Mutating a minibinder against a putative Escherichia coli adhesin

The target, a putative adhesin from E. coli (possibly a single domain of it): MLFAKGNAPVTFHKLTTSNLTGQGGTINMRVRLDGSNTSDQLVINGGQATGKTWLAFTNVGNSNLGVATSGQGIRVVDAQNGATTEEGAFALSRPLQAGAFNYTLNRDSDEDWYLRQ

The starting minibinder, 78 residues long: MKKPQMRLSVVEDGKTKYYAIYLEKLSKKIARVYIYERKSKEEKPKLIKQFDAEIDSNGNVDLSKLGLFQGILFKVPN

Predicted complex (target, then binder):
């Protein structure tokens, strides 16, 4: 249908901050669990992510089936320009599952955070 | 609720702006959103946006229609 083709293509977004002080709130973000490694991203640019922020992910792929991640996985927090993230700054608010796959949220040594299966 | 759900800062055009986001549950289906802005930590926060939003089945409000917070959902406190 022509109308369906012209409507609202899915566009992922970035929330860019310098500092983020979590106070126990929850941010819902969208992700494709289909091997494309695409998602909304939280960018920490030049500052610090501290406190506690819960992340909840919604799979916006075309099915509930998942794919194992490759490499570091899906970058969902991107620490840029010398930014830091505290080890406990983010956590999943609920399990993230697609088909037989359960994804975890992981902080790597580059301060970035990834979803990994 | 006296504490915000989140505090953040954004650098725009070389200037830092500070935001605080507050959520208030008005009913089982409606929350009120308050967004305050300061241009420095010493200035009194200014309310720049206030609106009511639907609470979804997971207890969240969707702030994506505001542009600044596209794709970001916030859990409404009980």
């Amino acid at each position: 249908m022509l109308f369906a083709k012209g409507n609202a293509p899915v566009t992922f977004h970035k929330l860019t901050t310098s500092n983020l002080t979590g106070q126990g709130g929850t941010i819902n973000m969208r992700v494709r669990l289909d091997g494309s490694n695409t998602s909304d991203q939280l960018v920490i640019n030049g500052g610090q992510a501290t406190g506690k922020t819960w992340l909840a992910f919604t799979n916006v792929g075309n099915s509930n089936l998942g794919v194992a991640t490759s490499g570091q996985g899906i970058r969902v927090v991107d620490a840029q320009n010398g930014a830091t993230t505290e080890e406990g700054a983010f956590a999943l608010s609920r399990p993230l599952q697609a088909g037989a796959f359960n994804y975890t949220l992981n902080r790597d040594s580059d301060e970035d955070w990834y979803l990994r299966q | 609720m006296k504490k915000p759900q989140m505090r953040l800062s954004v650098v725009e055009d070389g200037k830092t702006k500070y935001y605080a986001i507050y959520l208030e549950k008005l009913s089982k289906k409606i929350a009120r959103v308050y967004i305050y802005e300061r241009k420095s930590k010493e200035e009194k926060p200014k309310l720049i946006k206030q609106f009511d939003a639907e609470i979804d089945s997971n207890g969240n409000v969707d702030l994506s229609k505001l542009g600044l917070f596209q794709g970001i959902l916030f859990k409404v406190p009980n």

The site consists mostly of target strands, between H13 and N28. The binder's first strand makes backbone hydrogen bonds with target S18, N19 and T21, and its sixth strand does so with target T26 and N28. Nonpolar binder side chains meet the target's L15, L20 and I27.

Every structure here is predicted, and every outcome is inferred from those predictions rather than measured. Each mutant is made from, and compared with, the best design so far, called the incumbent.

Q: Binder loop residue I72 rests against target L15 and I27. What does I72S do?

A: It ranks lower. The mutant cannot be placed reliably, but a small polar serine is probably a poor partner for these hydrophobic residues.

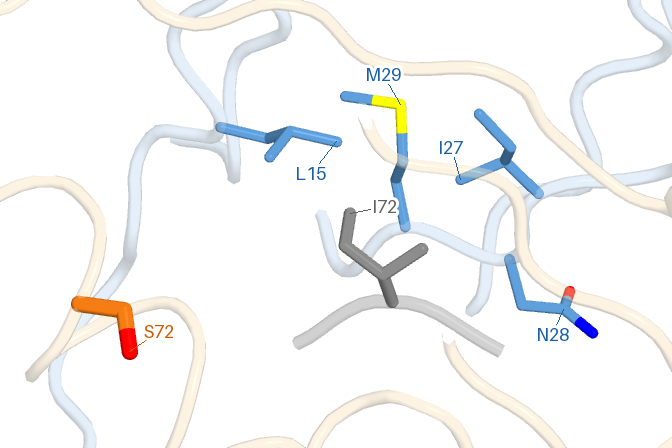
I72S overlaid on the incumbent's pose near target L15 and I27, with the old side chain gray, the new one orange and target residues blue. These views use one predicted model apiece and draw its polar contacts as dashes; the text goes by what most predictions agree on, which may be fewer bonds.

Q: In the same binder loop, Q70 lies against target H13 and hydrogen-bonds to it. How does Q70Y fare?

A: It is predicted to be deleterious. Its contacts are uncertain, though the rigid ring may be unable to reproduce glutamine's fit.

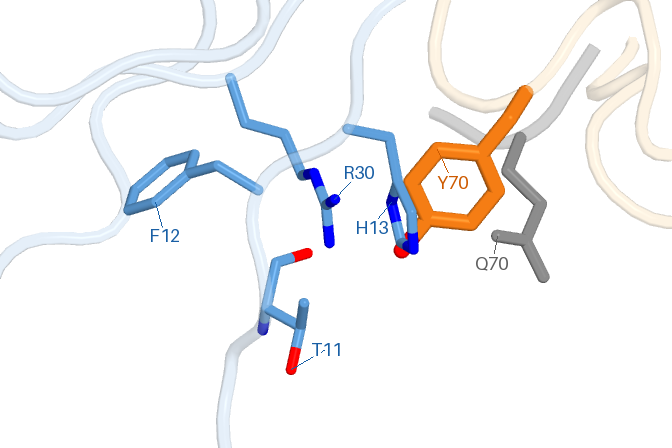
Q70Y overlaid on the incumbent's pose near target F12, H13 and R30.

Q: Binder K3 grazes target Q23, and F74, on the sixth strand, grazes target T26. What about K3N with F74S?

A: The pair is a predicted loss, with no dependable pose. Such light contacts do not explain it, although removing phenylalanine could disturb the binder's own packing.

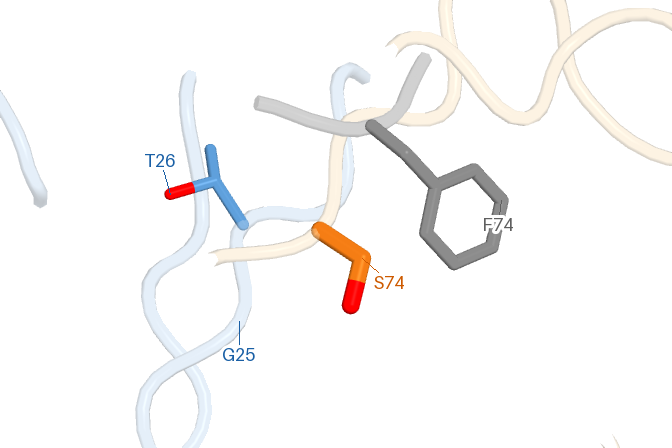
F74S beside target G25 and T26.

Q: Binder I72 touches target L15 and I27, while L73 pairs with and leans on target N28. What comes of I72L with L73F?

A: They are predicted to be neutral, so the incumbent stays. The geometry is unresolved, but keeping both positions hydrophobic may limit the disruption.

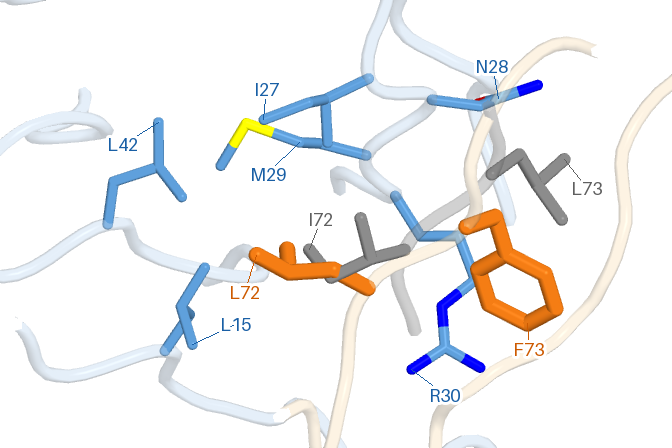
I72L and L73F near target L15, I27 and N28.

Q: On the first strand, binder S9 hydrogen-bonds with target S18 and N19. What if S9N accompanies I72E, at the contact with target L15 and I27?

A: This mutant ranks lower and has no trustworthy pose. A charge beside hydrophobic residues could be responsible, as could disturbing serine's hydrogen bonds.

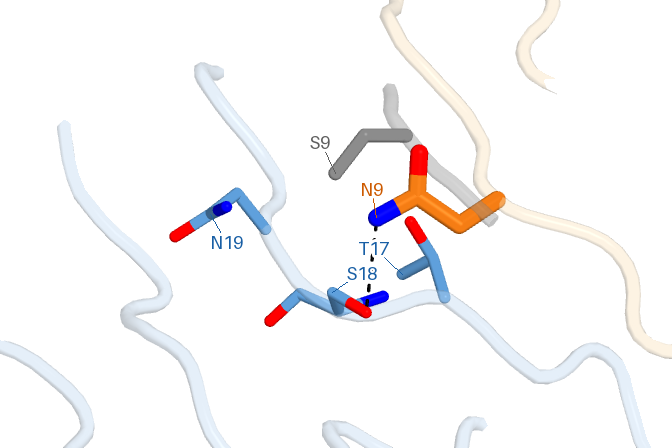
S9N beside target T17, S18 and N19.

Q: Binder R7, also on the first strand, pairs with the backbone of target T21. What does R7F do?

A: It is a predicted gain and joins the incumbent. F7 keeps the pairing and lies against target Q23, while binder P4 and Q5 gain backbone hydrogen bonds to target Q23 and G25, respectively. The flat ring may help seat this end of the strand.

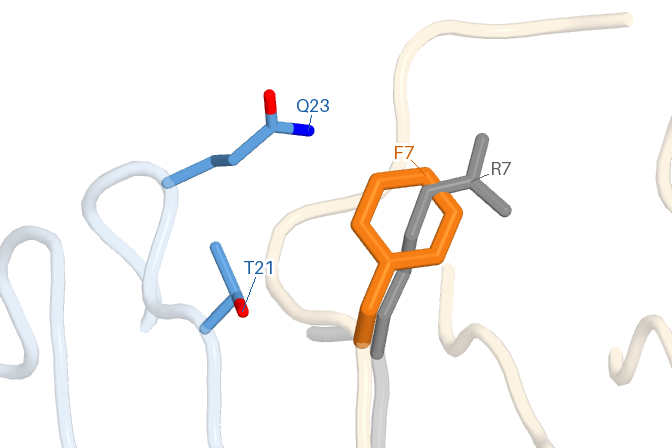
R7F beside target T21 and Q23.

Q: Binder M6 contacts target L20 and I27, and F7 now meets target Q23. How does M6I with F7R fare?

A: It is predicted to be damaging, and its placement is uncertain. Undoing R7F could account for that, so isoleucine's own effect is unknown.

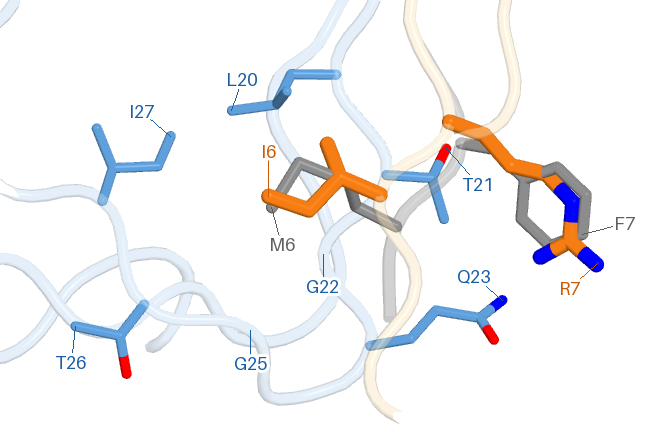
M6I and F7R near target L20, T21, Q23 and I27.

Q: In the incumbent, F74 rests on target I27, and K75 pairs with and touches target T26. What about F74M with K75E?

A: The mutant ranks higher, and both mutations are kept. M74 only brushes target T26, while E75 retains the T26 contacts and adds a salt bridge to target R94. Charge complementarity is a plausible reason, though neither mutation is tested alone.

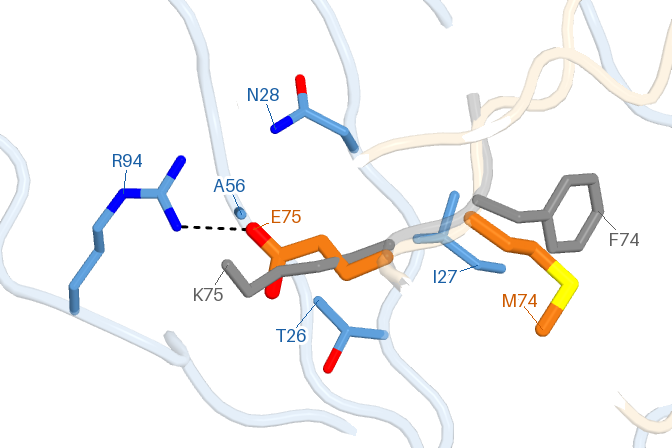
F74M and K75E near target T26, I27, N28 and R94.

Q: Binder Q5 pairs with the backbone of target Q23 and G25, and L8 sits against target T17 and L20. What follows from Q5H with L8F?

A: A large predicted loss, with no reliable pose. Phenylalanine may crowd the space that leucine fills, or histidine may upset the strand pairing.

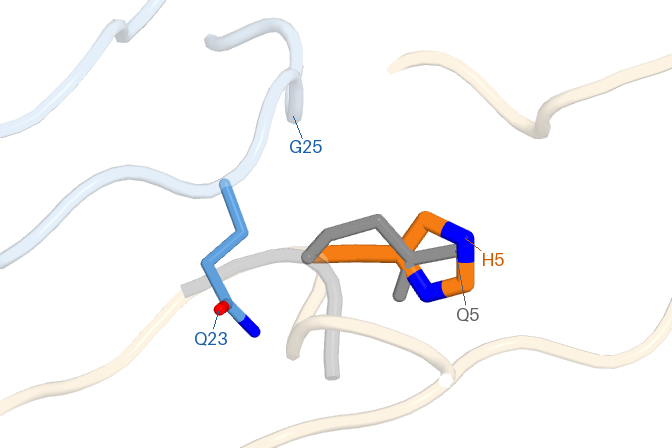
Q5H overlaid on the incumbent's pose near target Q23 and G25.

Q: Binder F7 contacts target T21 and Q23, and L73 contacts target N28. What happens with F7R and L73G?

A: Together they rank lower. R7 still meets target T21 and Q23, and G73 keeps only the backbone bond to N28. Binder P4 and Q5 lose their backbone bonds to target Q23, although K3 and P4 make other contacts there. This fits the idea that F7 helps seat the strand.

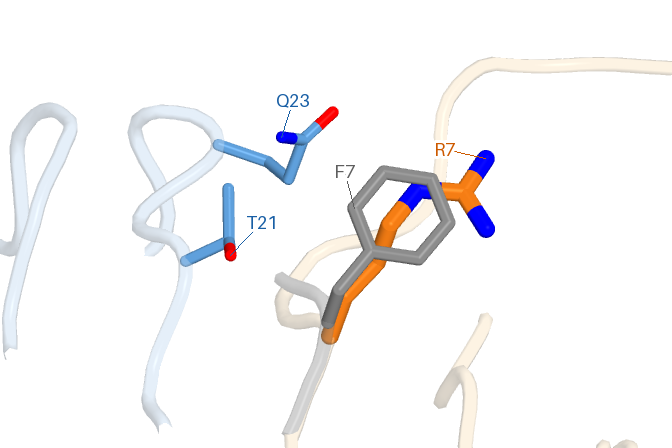
F7R beside target T21 and Q23.

Q: Binder M6 lies against target L20 and I27, and F7 against target Q23. How does M6Y with F7S do?

A: It is predicted to be strongly deleterious. Without a clear pose the cause is conjecture: tyrosine may be too bulky, and serine gives up the ring at position 7.

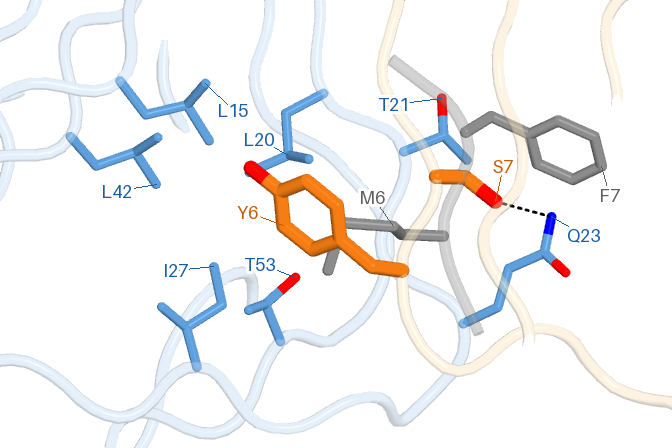
M6Y and F7S near target L20, T21, Q23 and I27.

Q: Just before the first strand, binder P4 makes a backbone hydrogen bond to target Q23. What does P4K do?

A: It ranks far lower, and its contacts cannot be assigned. Proline restricts the backbone, so it may hold this loop in a shape that flexible lysine does not maintain.

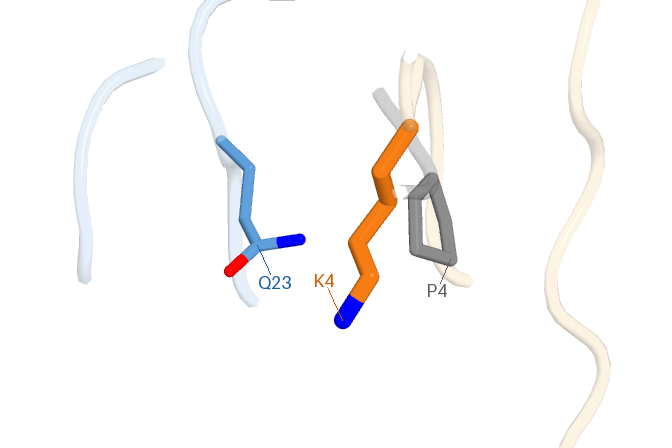
P4K overlaid on the incumbent's pose near target Q23.

Q: Binder L8 meets target T17 and L20, while V10 skims target T16, T17 and S18. What about L8Q with V10Q?

A: The pair is predicted to be very damaging, and no pose is convincing. Losing hydrophobic packing at position 8 is a plausible cause, but V10Q may contribute.

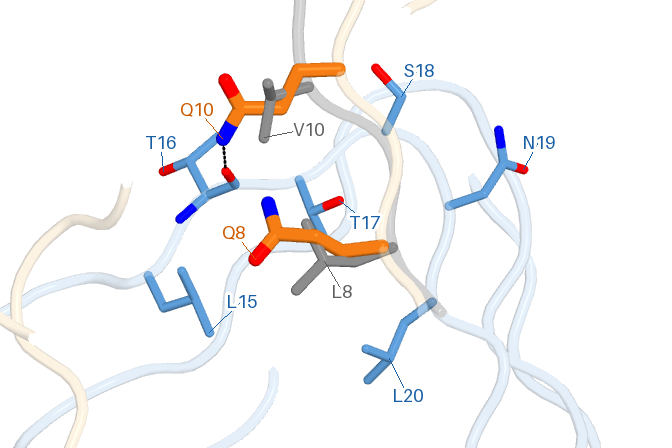
L8Q and V10Q along target residues L15 to L20.

Q: Binder Q5 lies over target G25 and pairs with the backbone there and at Q23. How does Q5D fare?

A: This single mutation brings a large predicted loss. The new geometry is uncertain, but aspartate is short, charged and generally unfavorable in strands, so it may undermine the pairing.

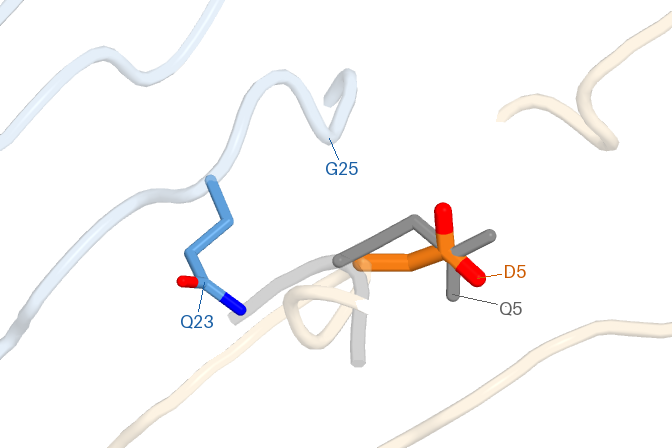
Q5D overlaid on the incumbent's pose near target Q23 and G25.

Q: Binder M6 touches target L20 and I27, and L73 leans on target N28. What comes of M6L with L73G?

A: The combination is predicted to be beneficial and becomes the incumbent. L6 rests on target L20, and G73 keeps the backbone bond to target N28. Binder L68 gains contact with target L15, and Q70 gains packing and a backbone hydrogen bond with target H13. Leucine may fit better, or glycine may let the neighboring loop settle; their effects are not separated.

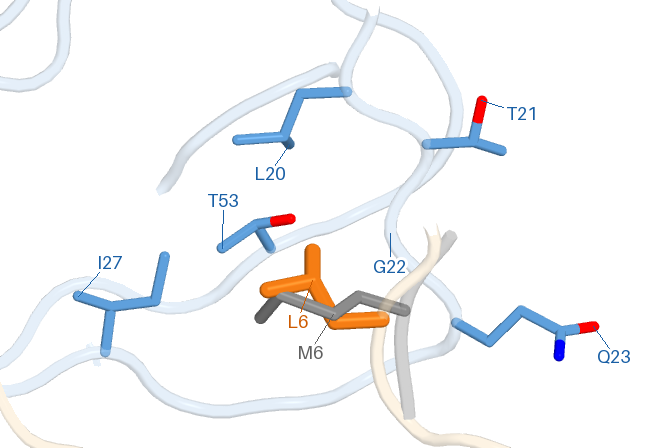
M6L near target L20, I27 and T53.

Q: Binder loop residue L66 has no consistent contact with the target. What does L66F do?

A: It is predicted to be advantageous and is carried forward. F66 has no lasting target contact either, so the contacts offer no explanation. Better packing within the binder is one possibility.

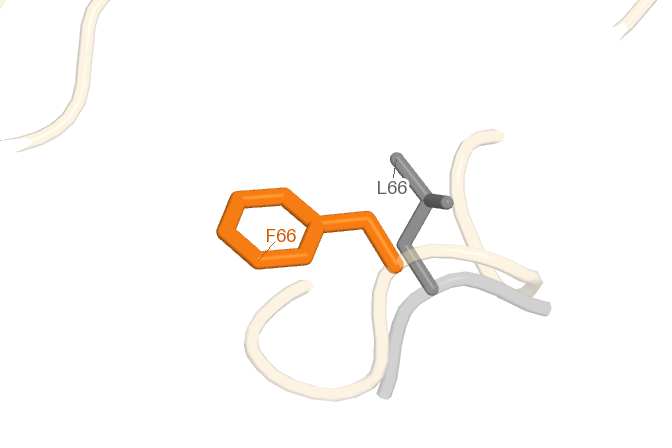
L66F, with no target residue near enough to draw.

Q: Binder K3 only grazes target Q23. What does K3N do alone?

A: It is predicted to be tolerated, ranking about level, and the incumbent stays. N3 touches Q23 just as lightly. This suggests that F74S drove the earlier loss with K3N, though that was in a different background.

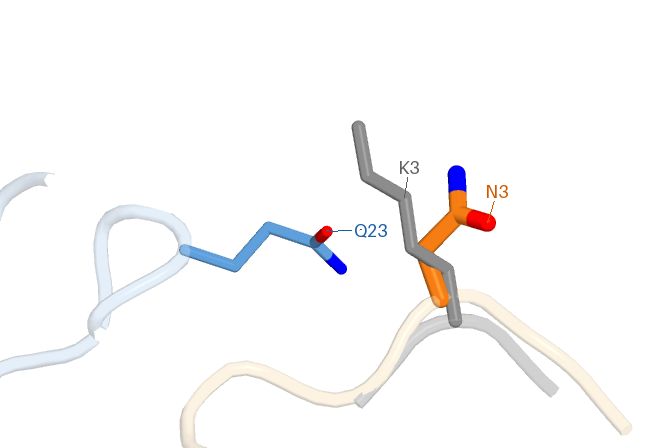
K3N beside target Q23.

Q: Binder loop residue L68 now sits against target L15. How does L68E fare?

A: It ranks lower. E68 scarcely reaches L15, and binder Q70 loses its contacts with target H13, although F7 gains packing against target T21. A charge beside the hydrophobic patch probably unsettles the loop.

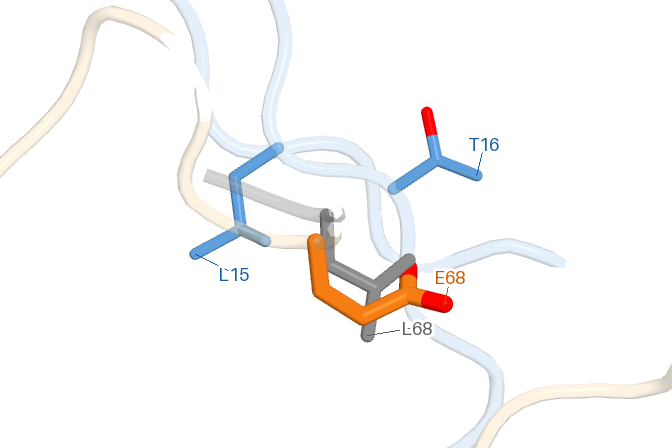
L68E beside target L15 and T16.

The best design overall carries M6L, R7F, L66F, L73G, F74M and K75E. It ranks far higher than the start, and its interface is predicted with confidence.

Its sequence: MKKPQLFLSVVEDGKTKYYAIYLEKLSKKIARVYIYERKSKEEKPKLIKQFDAEIDSNGNVDLSKFGLFQGIGMEVPN

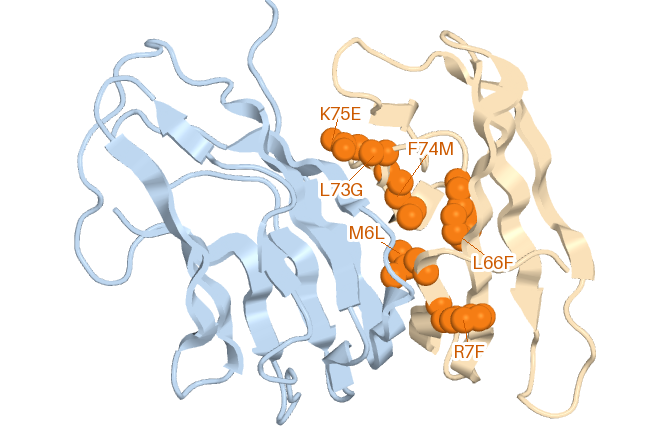
The final complex, with the target pale blue, the binder pale orange and side chains that differ from the start as orange spheres.

The predictions favor a binder that pairs backbone to backbone with the target along two stretches. In the first, binder residues 5 to 9 run beside target S18 to G25. Proline at 4 and glutamine at 5 are favored over lysine and aspartate, respectively, and phenylalanine at 7 is favored over arginine beside target Q23. The best design puts leucine at 6 against target L20 and I27, leucine at 8 against target T17, and a small hydrogen-bonding serine at 9 by target N19.

In the second stretch, binder 73 and 75 pair with target N28 and T26. Glycine can serve at 73, methionine at 74 meets target I27 in the final model, and glutamate at 75 complements target R94, though each arrives with another mutation. The preceding binder loop covers target L15 with hydrophobic L68, F69 and I72, and places Q70 against target H13. Phenylalanine at binder 66 is favored despite lacking a regular target contact.

The predictions argue against polar or charged replacements at binder 68 and 72, and against tyrosine at 70. Evidence from paired mutations also cautions against aromatic rings at 6 and 8, glutamine at 8 and serine at 74. Binder positions 4 to 10 call for the most care, since all the largest predicted losses arise there.